How do you grip a surface that is crowded with positive charge and also patched with grease? Opposite charges could answer the first feature and nonpolar side chains the second, but the two sit so close together that a side chain chosen for one may offend the other. That is the problem posed by our target, an acyl-homoserine-lactone synthase from Rhodobacterales, a member of the enzyme family that makes bacterial quorum-sensing signals. Every structure and every binding outcome discussed here is computed; none has been measured at the bench.

Here is the target: MLRYLYATDLERAPDLAAGMFRDRAAQFRDRLGWDVQVDALGWETDQYDVCDPLYVIATDRSGAHLGSLRFLPTTGPHMLAEVFPHLAPRIHDRDVWEATRFCLAPRSPLGTARLLLLAASQLGLSMGLTHALGVFDGAMPRVYRRLGWEPEVLGQAAGIAAGRWTFDPAIHDRLCHATGVSPQRARDWFEADLGHLPLPT

And here is the minibinder we start from: GIEVEVEVDDDDDDDDDETMVEGNVEVTDEDTGETRYLFFFLFIDPDGDDPELEFFGGGSPPSSLTDEILRKAAALAQ

Folding the sequences together gives this model.
């Protein structure tokens, strides 16, 4: 199942928040060895988690975290512009958001990464966005292509790349097919969390 | 112990005829009992080139563990 929660709304789901932030610590510190901050609760957070980002979260039937992405508008603070300015020119565009912290929980089912790409696609199309940005390991574009959504590489240095995904209904339909999630079901999950909110300006 | 699970990607729009295998691996340290879970993508070229292994998020475990994951995943994908 897919959830779409701003950080302020995630406060109403404390077990899901704890699961996500601990699974981020497991991935980024423990598996990948990134220089990240982990607090006394075992939570991995950074300066962008307090900017009211939008979290896209895959959950199991019990509501436990299986994987997640974090979205930030490029009109506010975001990682590509502030931490990786050497990879691409700064983008400040209300129709372009940045995805970071692409995370899989330990024991997540195979296919969870592709399900999170479907969720990112649903978010962008429903919110009227044109593009998503991301920063990732330079080997990842090949993986994204095979999962069904290849980014355009904007720049690469020292094994790290910046990319841009275009939101496209045809790509969305292919992701629905590849995940076995109907277009209606993908939209119903989005609307259950965000269908009553206005588009960001 | 090393336990590996894989799923062969049923991709019909691959121009290179390359097969991607998505997998996970559970590695248990026999001395401590601690378990790690790694997610990977294995790329198999039908022309017989050596398979390529990419870990989700791009990190790499020690080369001896990587080689064992590669051997087990390639055998399961056949």
């Amino acid at each position: 199942m897919l959830r779409y929660l701003y950080a302020t709304d995630l406060e109403r789901a404390p077990d899901l928040a704890a699961g996500m932030f601990r699974d981020r610590a497991a991935q980024f510190r423990d598996r990948l060895g990134w220089d990240v901050q982990v607090d006394a609760l075992g939570w991995e957070t950074d300066q962008y988690d307090v900017c009211d980002p939008l979290y896209v979260i895959a959950t199991d039937r019990s509501g436990a975290h299986l994987g997640s992405l974090r979205f930030l508008p490029t009109t506010g603070p975001h990682m590509l512009a502030e931490v990786f300015p050497h990879l691409a020119p700064r983008i400040h565009d209300r129709d372009v958001w940045e995805a970071t912290r692409f995370c899989l929980a330990p024991r997540s089912p195979l296919g969870t990464a592709r399900l999170l790409l479907l969720a990112a696609s649903q978010l962008g199309l429903s919110m009227g966005l044109t593009h998503a940005l991301g920063v990732f390991d330079g080997a990842m574009p090949r993986v994204y292509r095979r999962l069904g959504w290849e980014p355009e590489v904007l720049g690469q240095a020292a094994g790290i790349a910046a990319g841009r995904w275009t939101f496209d209904p045809a790509i969305h339909d292919r992701l629905c097919h590849a995940t076995g999630v109907s277009p209606q079901r993908a939209r119903d999950w989005f609307e259950a969390d965000l269908g009553h909110l206005p588009l960001p300006t | 112990g090393i336990e590996v699970e894989v799923e062969v990607d049923d991709d019909d729009d691959d121009d290179d005829d390359e097969t991607m295998v998505e997998g996970n691996v559970e590695v248990t340290d026999e001395d401590t009992g601690e378990t790690r879970y790694l997610f990977f993508f294995l790329f198999i070229d039908p022309d017989g080139d050596d398979p390529e292994l990419e870990f989700f998020g791009g990190g790499s475990p020690p080369s001896s563990l990587t080689d064992e994951i590669l051997r087990k995943a390639a055998a399961l994908a056949q």

Look at the target's site first. One helix carries Arg142, Arg145 and Arg146 alongside Val143 and Leu147. A nearby loop runs from Phe102 through Leu104, Ala105 and Pro106 to Leu110 and Gly111, and Arg31 stands on another helix. The binder meets this with four strands and an acidic loop. Each trial below changes the current lead, and a mutation is carried forward only if the prediction improves.

How does M20I+E52L change affinity for the target?

Prediction: Probably lowers it, by a wide margin. The binder's Met20, on strand 2, packs against the target's Arg146, while its Glu52, on strand 4, forms a salt bridge with Arg142. With both mutations the model finds no arrangement it trusts, so there are no new contacts to read. Losing the acid at 52 is a plausible cause, since leucine cannot pair with arginine, but the trial doesn't separate the two changes. The starting design remains the current lead.

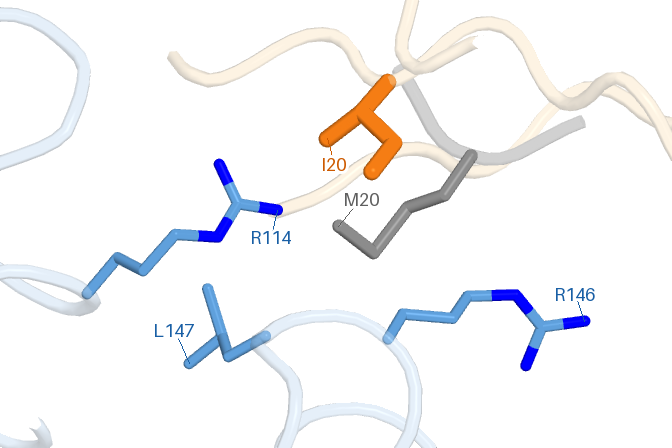
M20I, with the old side chain in gray, the new one in orange and the target's Arg114, Arg146 and Leu147 in blue. Only one of the repeated predictions is pictured each time, with dashes for its possible hydrogen bonds; a bond that most other predictions lack is treated as absent in the text.

Would you expect E52D to loosen this binder's hold on the target?

Prediction: No, the hold is about unchanged. Aspartate is shorter than glutamate but carries the same negative charge. In the model the binder's Asp52 keeps the salt bridge with the target's Arg142 and also packs against it. The retained charge probably explains the even result. With no gain, Glu52 stays in the current lead.

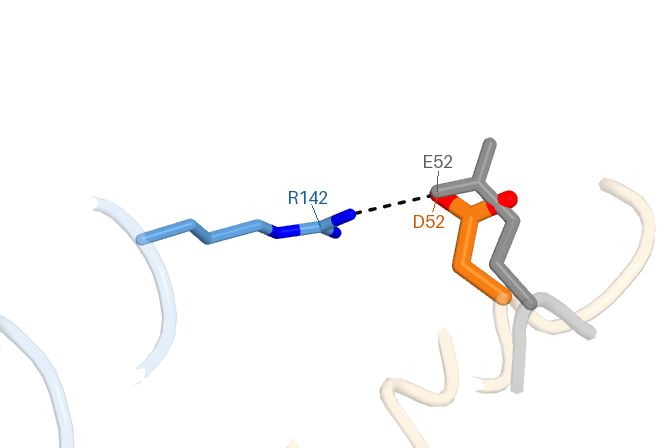
E52D beside the target's Arg142.

Describe the binding consequence of the F39H variant.

Prediction: Improvement. The binder's Phe39, on strand 3, packs on the target's Leu104, Ala105, Pro106 and Ser108. His39 still packs on Leu104 and Ser108, and its side chain now hydrogen-bonds to the backbone of Ala105 and Pro106. The binder's Asn24 also gains a hydrogen bond to the backbone of Ser108. The likely reason is that histidine is both aromatic and polar, so it trades some packing for hydrogen bonds. F39H joins the current lead.

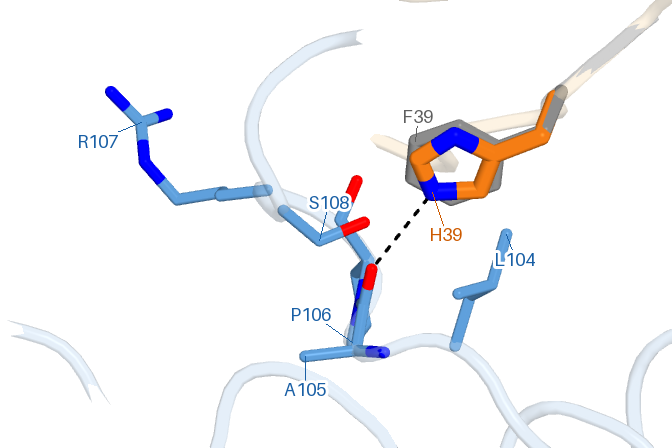
F39H against the target's loop residues Leu104, Ala105, Pro106, Arg107 and Ser108.

Is the E54L variant predicted to strengthen or weaken binding to the target?

Prediction: Predicted to weaken it, severely. The binder's Glu54, on strand 4, only grazes the target's Ala139 and Val143. Leu54 packs properly on Ala139, which looks like a gain. Elsewhere, though, the binder's Asn24 stops packing on Leu110, and the backbone of its Phe56 loses a hydrogen bond to Arg31. Removing a negative charge from such a basic neighborhood may also cost something, but the contacts don't fully explain so large a drop. Glu54 stays.

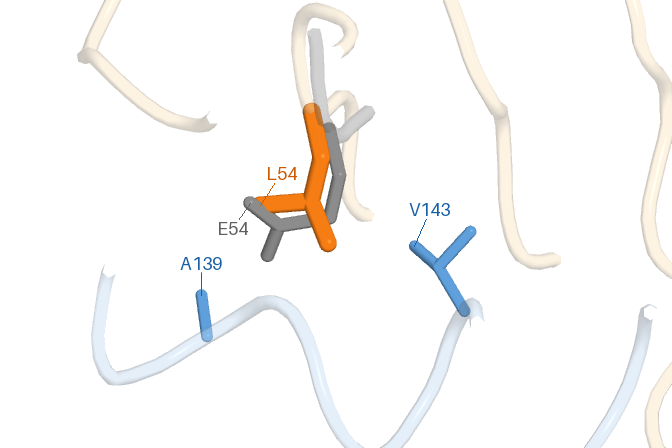
E54L near the target's Ala139 and Val143.

When comparing with the current lead, has the E5R version improved binding to the target?

Prediction: No, binding has declined. The binder's residue 5, on strand 1, packs on the target's Leu110 both before and after. What changes is the charge: an acid becomes a base at a site already rich in arginine, and that repulsion is the likely problem. The binder's His39 also loses its packing on Ser108. The current lead keeps Glu5.

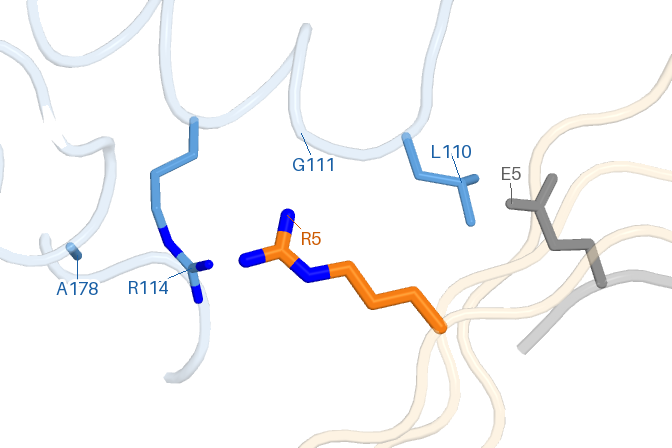
E5R, with the old binder laid onto the new pose, near the target's Leu110, Gly111, Arg114 and Ala178.

Assess whether the F55R variant is likely to gain or lose affinity for the target.

Prediction: Likely to lose affinity. The binder's Phe55, on strand 4, lightly touches the target's Arg31 and Met140; Arg55 keeps only the light touch on Met140. Nearby, the binder's Leu38 no longer packs on Arg31, and His39 loses its hydrogen bond to the backbone of Ala105 and its packing on Ser108. Adding positive charge close to Arg31 is a reasonable suspect. Phe55 stays.

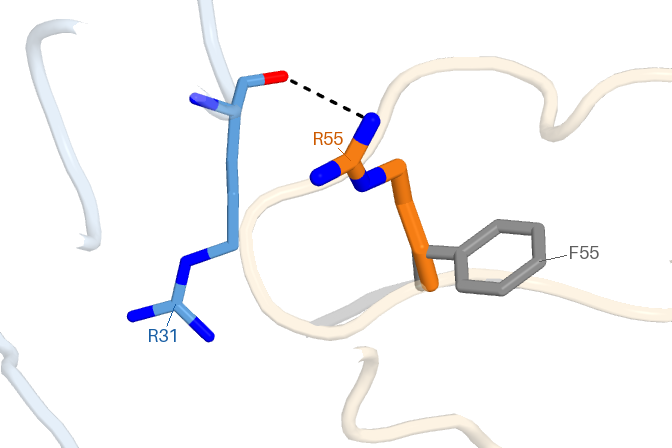
F55R near the target's Arg31.

How does E7I+E18Y change affinity for the target?

Prediction: Probably lowers it, and by a lot. In the current lead, the binder's Glu18 sits in the acidic loop and makes salt bridges with the target's Arg142, Arg145 and Arg146. Tyr18 packs on Arg146 and keeps the backbone hydrogen bond there, but the salt bridges are gone. On strand 1, residue 7 makes only slight contact either way, with Leu110 before and Arg114 after. The binder's Asp9 also loses its salt bridge with Arg114, and Asn24 its packing on Leu110. Two acids have been replaced by uncharged residues, which probably hurts here, though their shares can't be told apart. Neither mutation is kept.

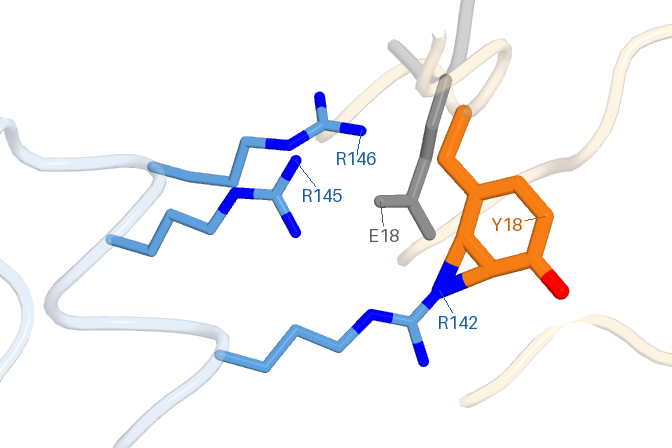
E18Y facing the target's Arg142, Arg145 and Arg146.

Would you expect V6L+E22Y+F56I to loosen this binder's hold on the target?

Prediction: Yes, it loosens greatly. The binder's Phe56, on strand 4, packs across the target's Gln27, Phe102, Cys103, Leu104 and Met140, with a backbone hydrogen bond to Arg31. Ile56 packs only on Phe102 and Met140. On strand 2, Tyr22 packs on Leu104 and Leu110 but gives up Glu22's hydrogen bond to the backbone of Gly111. Leu6, on strand 1, makes no steady contact. New contacts appear too, including one between the binder's Arg36 and Asp30, but they don't rescue the result. Isoleucine's smaller, nonaromatic side chain may be part of the cause; the combination prevents a firmer claim. The current lead is unchanged.

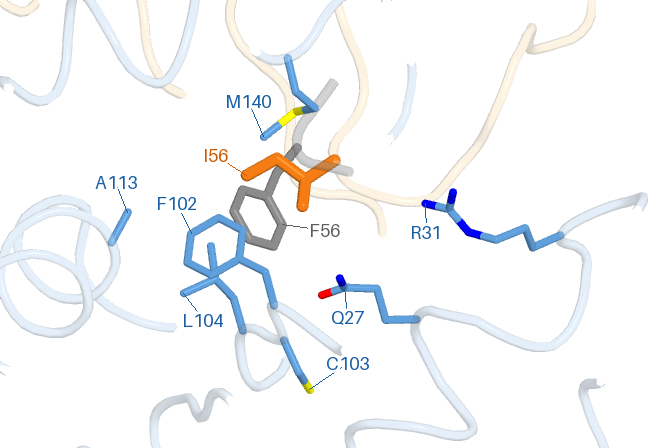
F56I among the target's Gln27, Arg31, Phe102, Cys103, Leu104, Ala113 and Met140.

Describe the binding consequence of the E22D+E52I variant.

Prediction: Decline, and a large one. The binder's Asp22 reproduces what Glu22 did, packing on the target's Leu110 and hydrogen-bonding to the backbone of Gly111. Ile52, by contrast, merely brushes Arg142, where Glu52 made a salt bridge. The binder's Asp16 also loses its salt bridge with Arg145, and His39 its packing on Ser108. The lost charge at 52 is the likelier culprit, though E22D isn't cleared by this trial. Both glutamates stay.

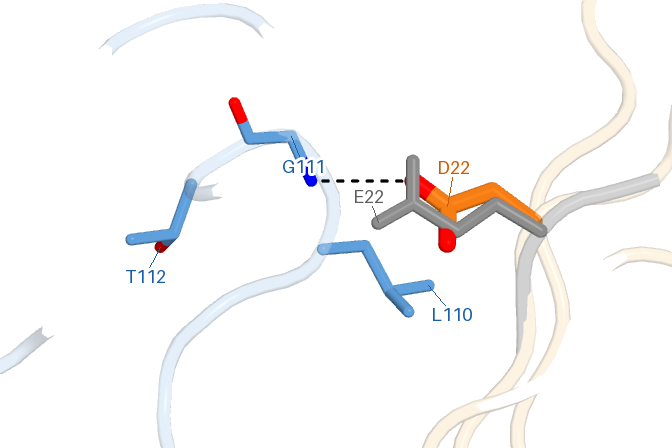
E22D near the target's Leu110, Gly111 and Thr112.

Is the E18Q+E22W+F41E variant predicted to strengthen or weaken binding to the target?

Prediction: Predicted to weaken it, by a large margin. The binder's Gln18 hydrogen-bonds to the target's Arg142 and keeps its backbone bond to Arg146, but it has no charge with which to form salt bridges. Trp22 packs on Leu110, Val143 and Leu147 while losing the hydrogen bond to the backbone of Gly111. On strand 3, Phe41 packs on Val143 and Leu147; Glu41 keeps only Val143. A charged side chain probably suits that nonpolar patch poorly, but no single mutation can be blamed. The current lead stands.

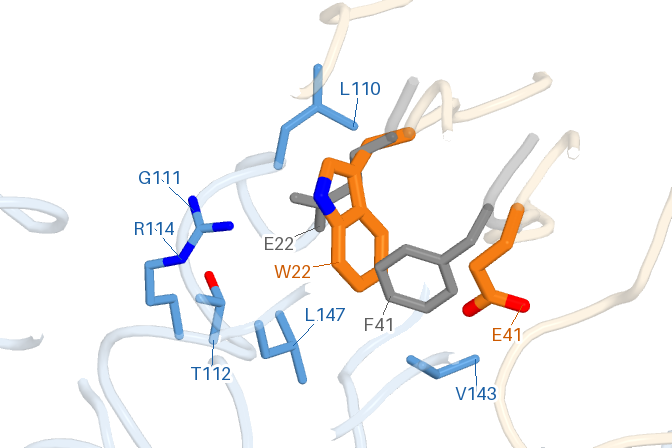
E22W and F41E near the target's Leu110, Gly111, Thr112, Arg114, Val143 and Leu147.

When comparing with the current lead, has the N24L+G57P version improved binding to the target?

Prediction: Yes, binding has improved. The binder's Asn24, on strand 2, gives up its hydrogen bond to the backbone of Ser108 and its packing on Leu110; Leu24 only skims Pro106, Arg107, Ser108 and Leu110. In the loop after strand 4, Gly57 makes slight contact, whereas Pro57 packs on Gln27 and Leu32. The binder's Phe56 meanwhile stops packing on Gln27 and Cys103. With losses and gains side by side, the contacts don't settle why the pair helps, or which member matters. Both mutations enter the current lead.

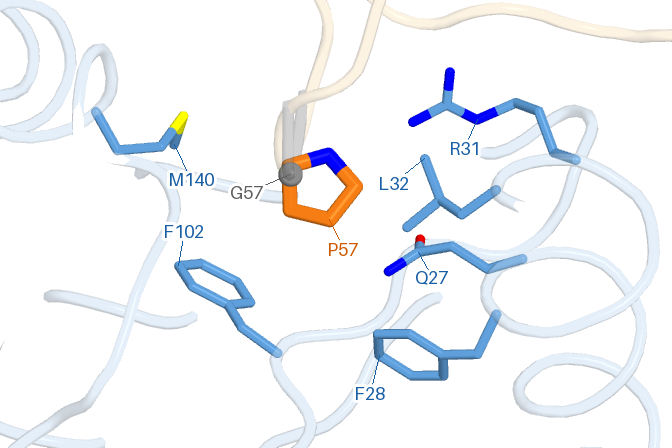
G57P near the target's Gln27, Phe28, Arg31, Leu32, Phe102 and Met140.

Assess whether the D17P+E18D+F41Y variant is likely to gain or lose affinity for the target.

Prediction: Likely neither; affinity probably holds. Residue 17, in the binder's acidic loop, has no steady contact before or after. Asp18 keeps a salt bridge with the target's Arg142 but loses those with Arg145 and Arg146. Its neighbors may compensate: the binder's Asp15 now pairs with Arg145, and Asp16 with Arg142. Tyr41 packs on Val143 and Leu147 just as Phe41 did. With no gain, none of the three is carried forward.

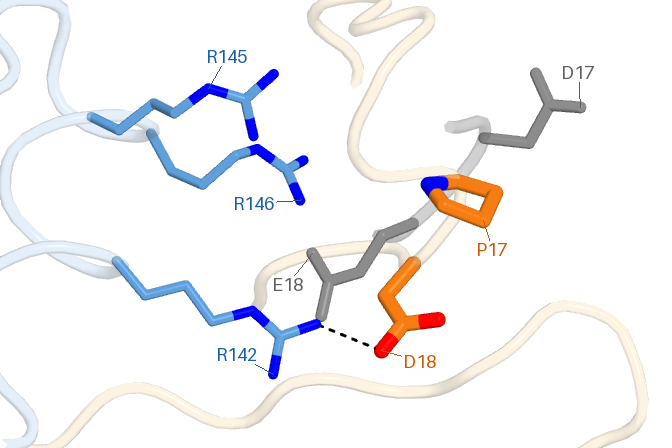
E18D and D17P near the target's Arg142, Arg145 and Arg146.

How does G23M+R36D+L38G change affinity for the target?

Prediction: Probably lowers it, by a wide margin. The binder's Leu38, on strand 3, packs on the target's Arg31; Gly38, with no side chain to offer, makes no steady contact. That loss may contribute. Met23 touches Leu110 as lightly as Gly23 did, and residue 36 reaches nothing in either form. The binder's Glu5 also stops packing on Leu110, while Leu24 and Phe55 pick up packing on Arg107 and Leu32. The trial can't divide the blame. All three original residues stay.

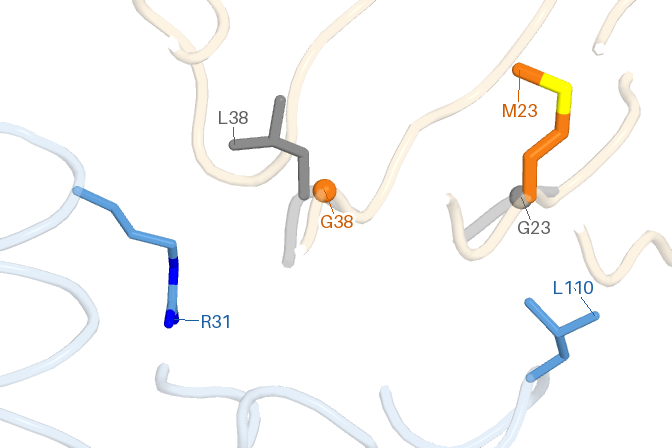
G23M and L38G near the target's Arg31 and Leu110.

Would you expect L24N+P57F to loosen this binder's hold on the target?

Prediction: Yes, it loosens. Yet the contacts look respectable. The binder's Asn24 recovers its hydrogen bond to the backbone of Ser108 and its packing on Leu110. Phe57 packs on Gln27, Phe102 and Leu104 and adds a backbone hydrogen bond to Arg31, though it gives up Leu32. The binder's Leu38 loses its packing on Arg31. These changes don't explain the decline, and they warn us against judging a design by its list of contacts. Leu24 and Pro57 remain.

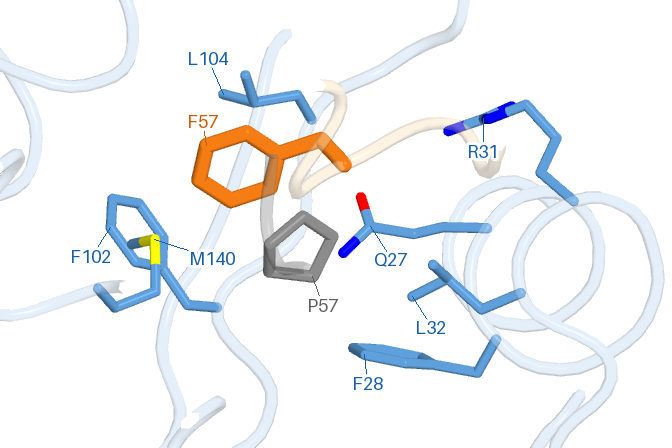
P57F near the target's Gln27, Phe28, Arg31, Leu32, Phe102, Leu104 and Met140.

Describe the binding consequence of the V8I+R36E+L53I variant.

Prediction: Improvement. Residues 8 and 53, on the binder's strands 1 and 4, have no steady target contact before or after. On strand 3, Arg36 had none either, but Glu36 lightly touches the target's Arg31. Elsewhere, the binder's Leu24 now packs on Arg107, and the backbone of Gly59 hydrogen-bonds to Arg31. Swapping a positive charge for a negative one near Arg31 may help, but the trial doesn't isolate it. All three mutations join the current lead.

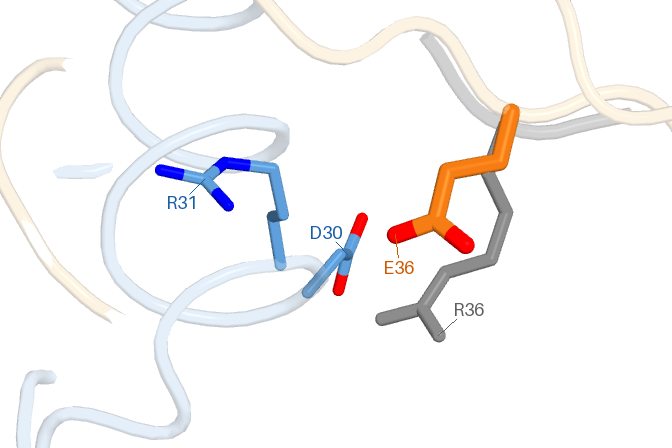
R36E near the target's Asp30 and Arg31.

Is the E18D+H39K variant predicted to strengthen or weaken binding to the target?

Prediction: Predicted to weaken it, severely. The binder's Asp18 keeps Glu18's salt bridges with the target's Arg142 and Arg146. Lys39 still packs on Leu104 and hydrogen-bonds to Ser108 and to the backbone of Pro106 and Ser108, but it loses the bond to the backbone of Ala105. Leu24's packing on Arg107 and Gly59's bond to Arg31 also vanish. Lysine's positive charge probably sits badly in this basic setting, though the mutations were made together. His39 and Glu18 stay.

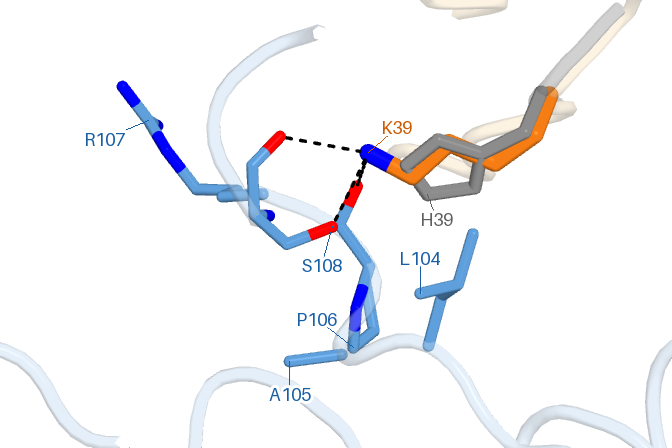
H39K against the target's Leu104, Ala105, Pro106, Arg107 and Ser108.

When comparing with the current lead, has the D16E+E18D+F41Y version improved binding to the target?

Prediction: No, binding is on a par. The binder's Glu16 keeps the salt bridge with the target's Arg145 and adds one with Arg146. Asp18 preserves the contacts of Glu18, and Tyr41 those of Phe41 with Val143 and Leu147. His39 gains a hydrogen bond to Ser108. Charge and aromatic character are conserved where they were, which probably explains the level result. The current lead is unchanged.

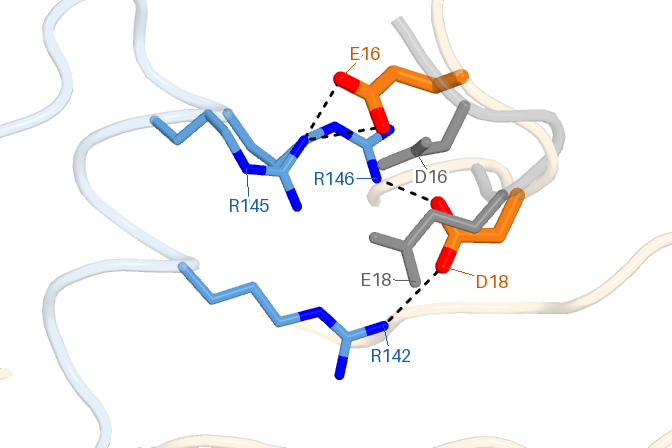
E18D and D16E near the target's Arg142, Arg145 and Arg146.

The best design overall is therefore the lead from the V8I+R36E+L53I trial, which also carries F39H, N24L and G57P. It is predicted to bind far better than the starting design: GIEVEVEIDDDDDDDDDETMVEGLVEVTDEDTGETEYLHFFLFIDPDGDDPEIEFFPGGSPPSSLTDEILRKAAALAQ

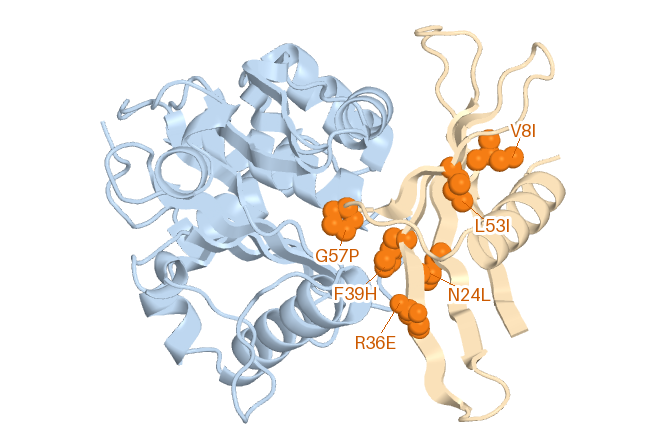
The whole complex, target in pale blue and binder in pale orange, with the side chains that differ from the start shown as orange spheres.

So what does this target want from a binder? The predictions favor negative charge facing the arginines. At position 52, aspartate serves about as well as glutamate, while both trials that put a nonpolar residue there fall far behind, each with a partner mutation. At 18, aspartate appears in two level trials; tyrosine and glutamine appear only in poor combinations. Asp9 and Asp16 add salt bridges with Arg114 and Arg145, and glutamate at 16 is tolerated in company. Keep the acid at 5 rather than arginine, and at 54 rather than leucine.

Against the nonpolar patches, the predictions favor aromatic side chains: phenylalanine or tyrosine at 41, facing Val143 and Leu147, and phenylalanine at 56, near Phe102, Leu104 and Met140. Phe43 spans both worlds, packing on Val143 and the arginines beside it, though no trial tests it. Leu38 covers Arg31, and glycine there is a doubtful choice. At 39, histidine is favored over phenylalanine, and lysine looks unwise. Glu22 is best left alone, since every trial that changes it does badly, always in combination. Leu24 with Pro57 works as a pair, for reasons the contacts leave open.

What should you avoid? Above all, new positive charge: arginine at 5 or 55 is predicted to hurt on its own, and lysine at 39 fits the same pattern. And be wary of extra packing as a promise of affinity, because Leu54 gains it and is still predicted to bind far worse.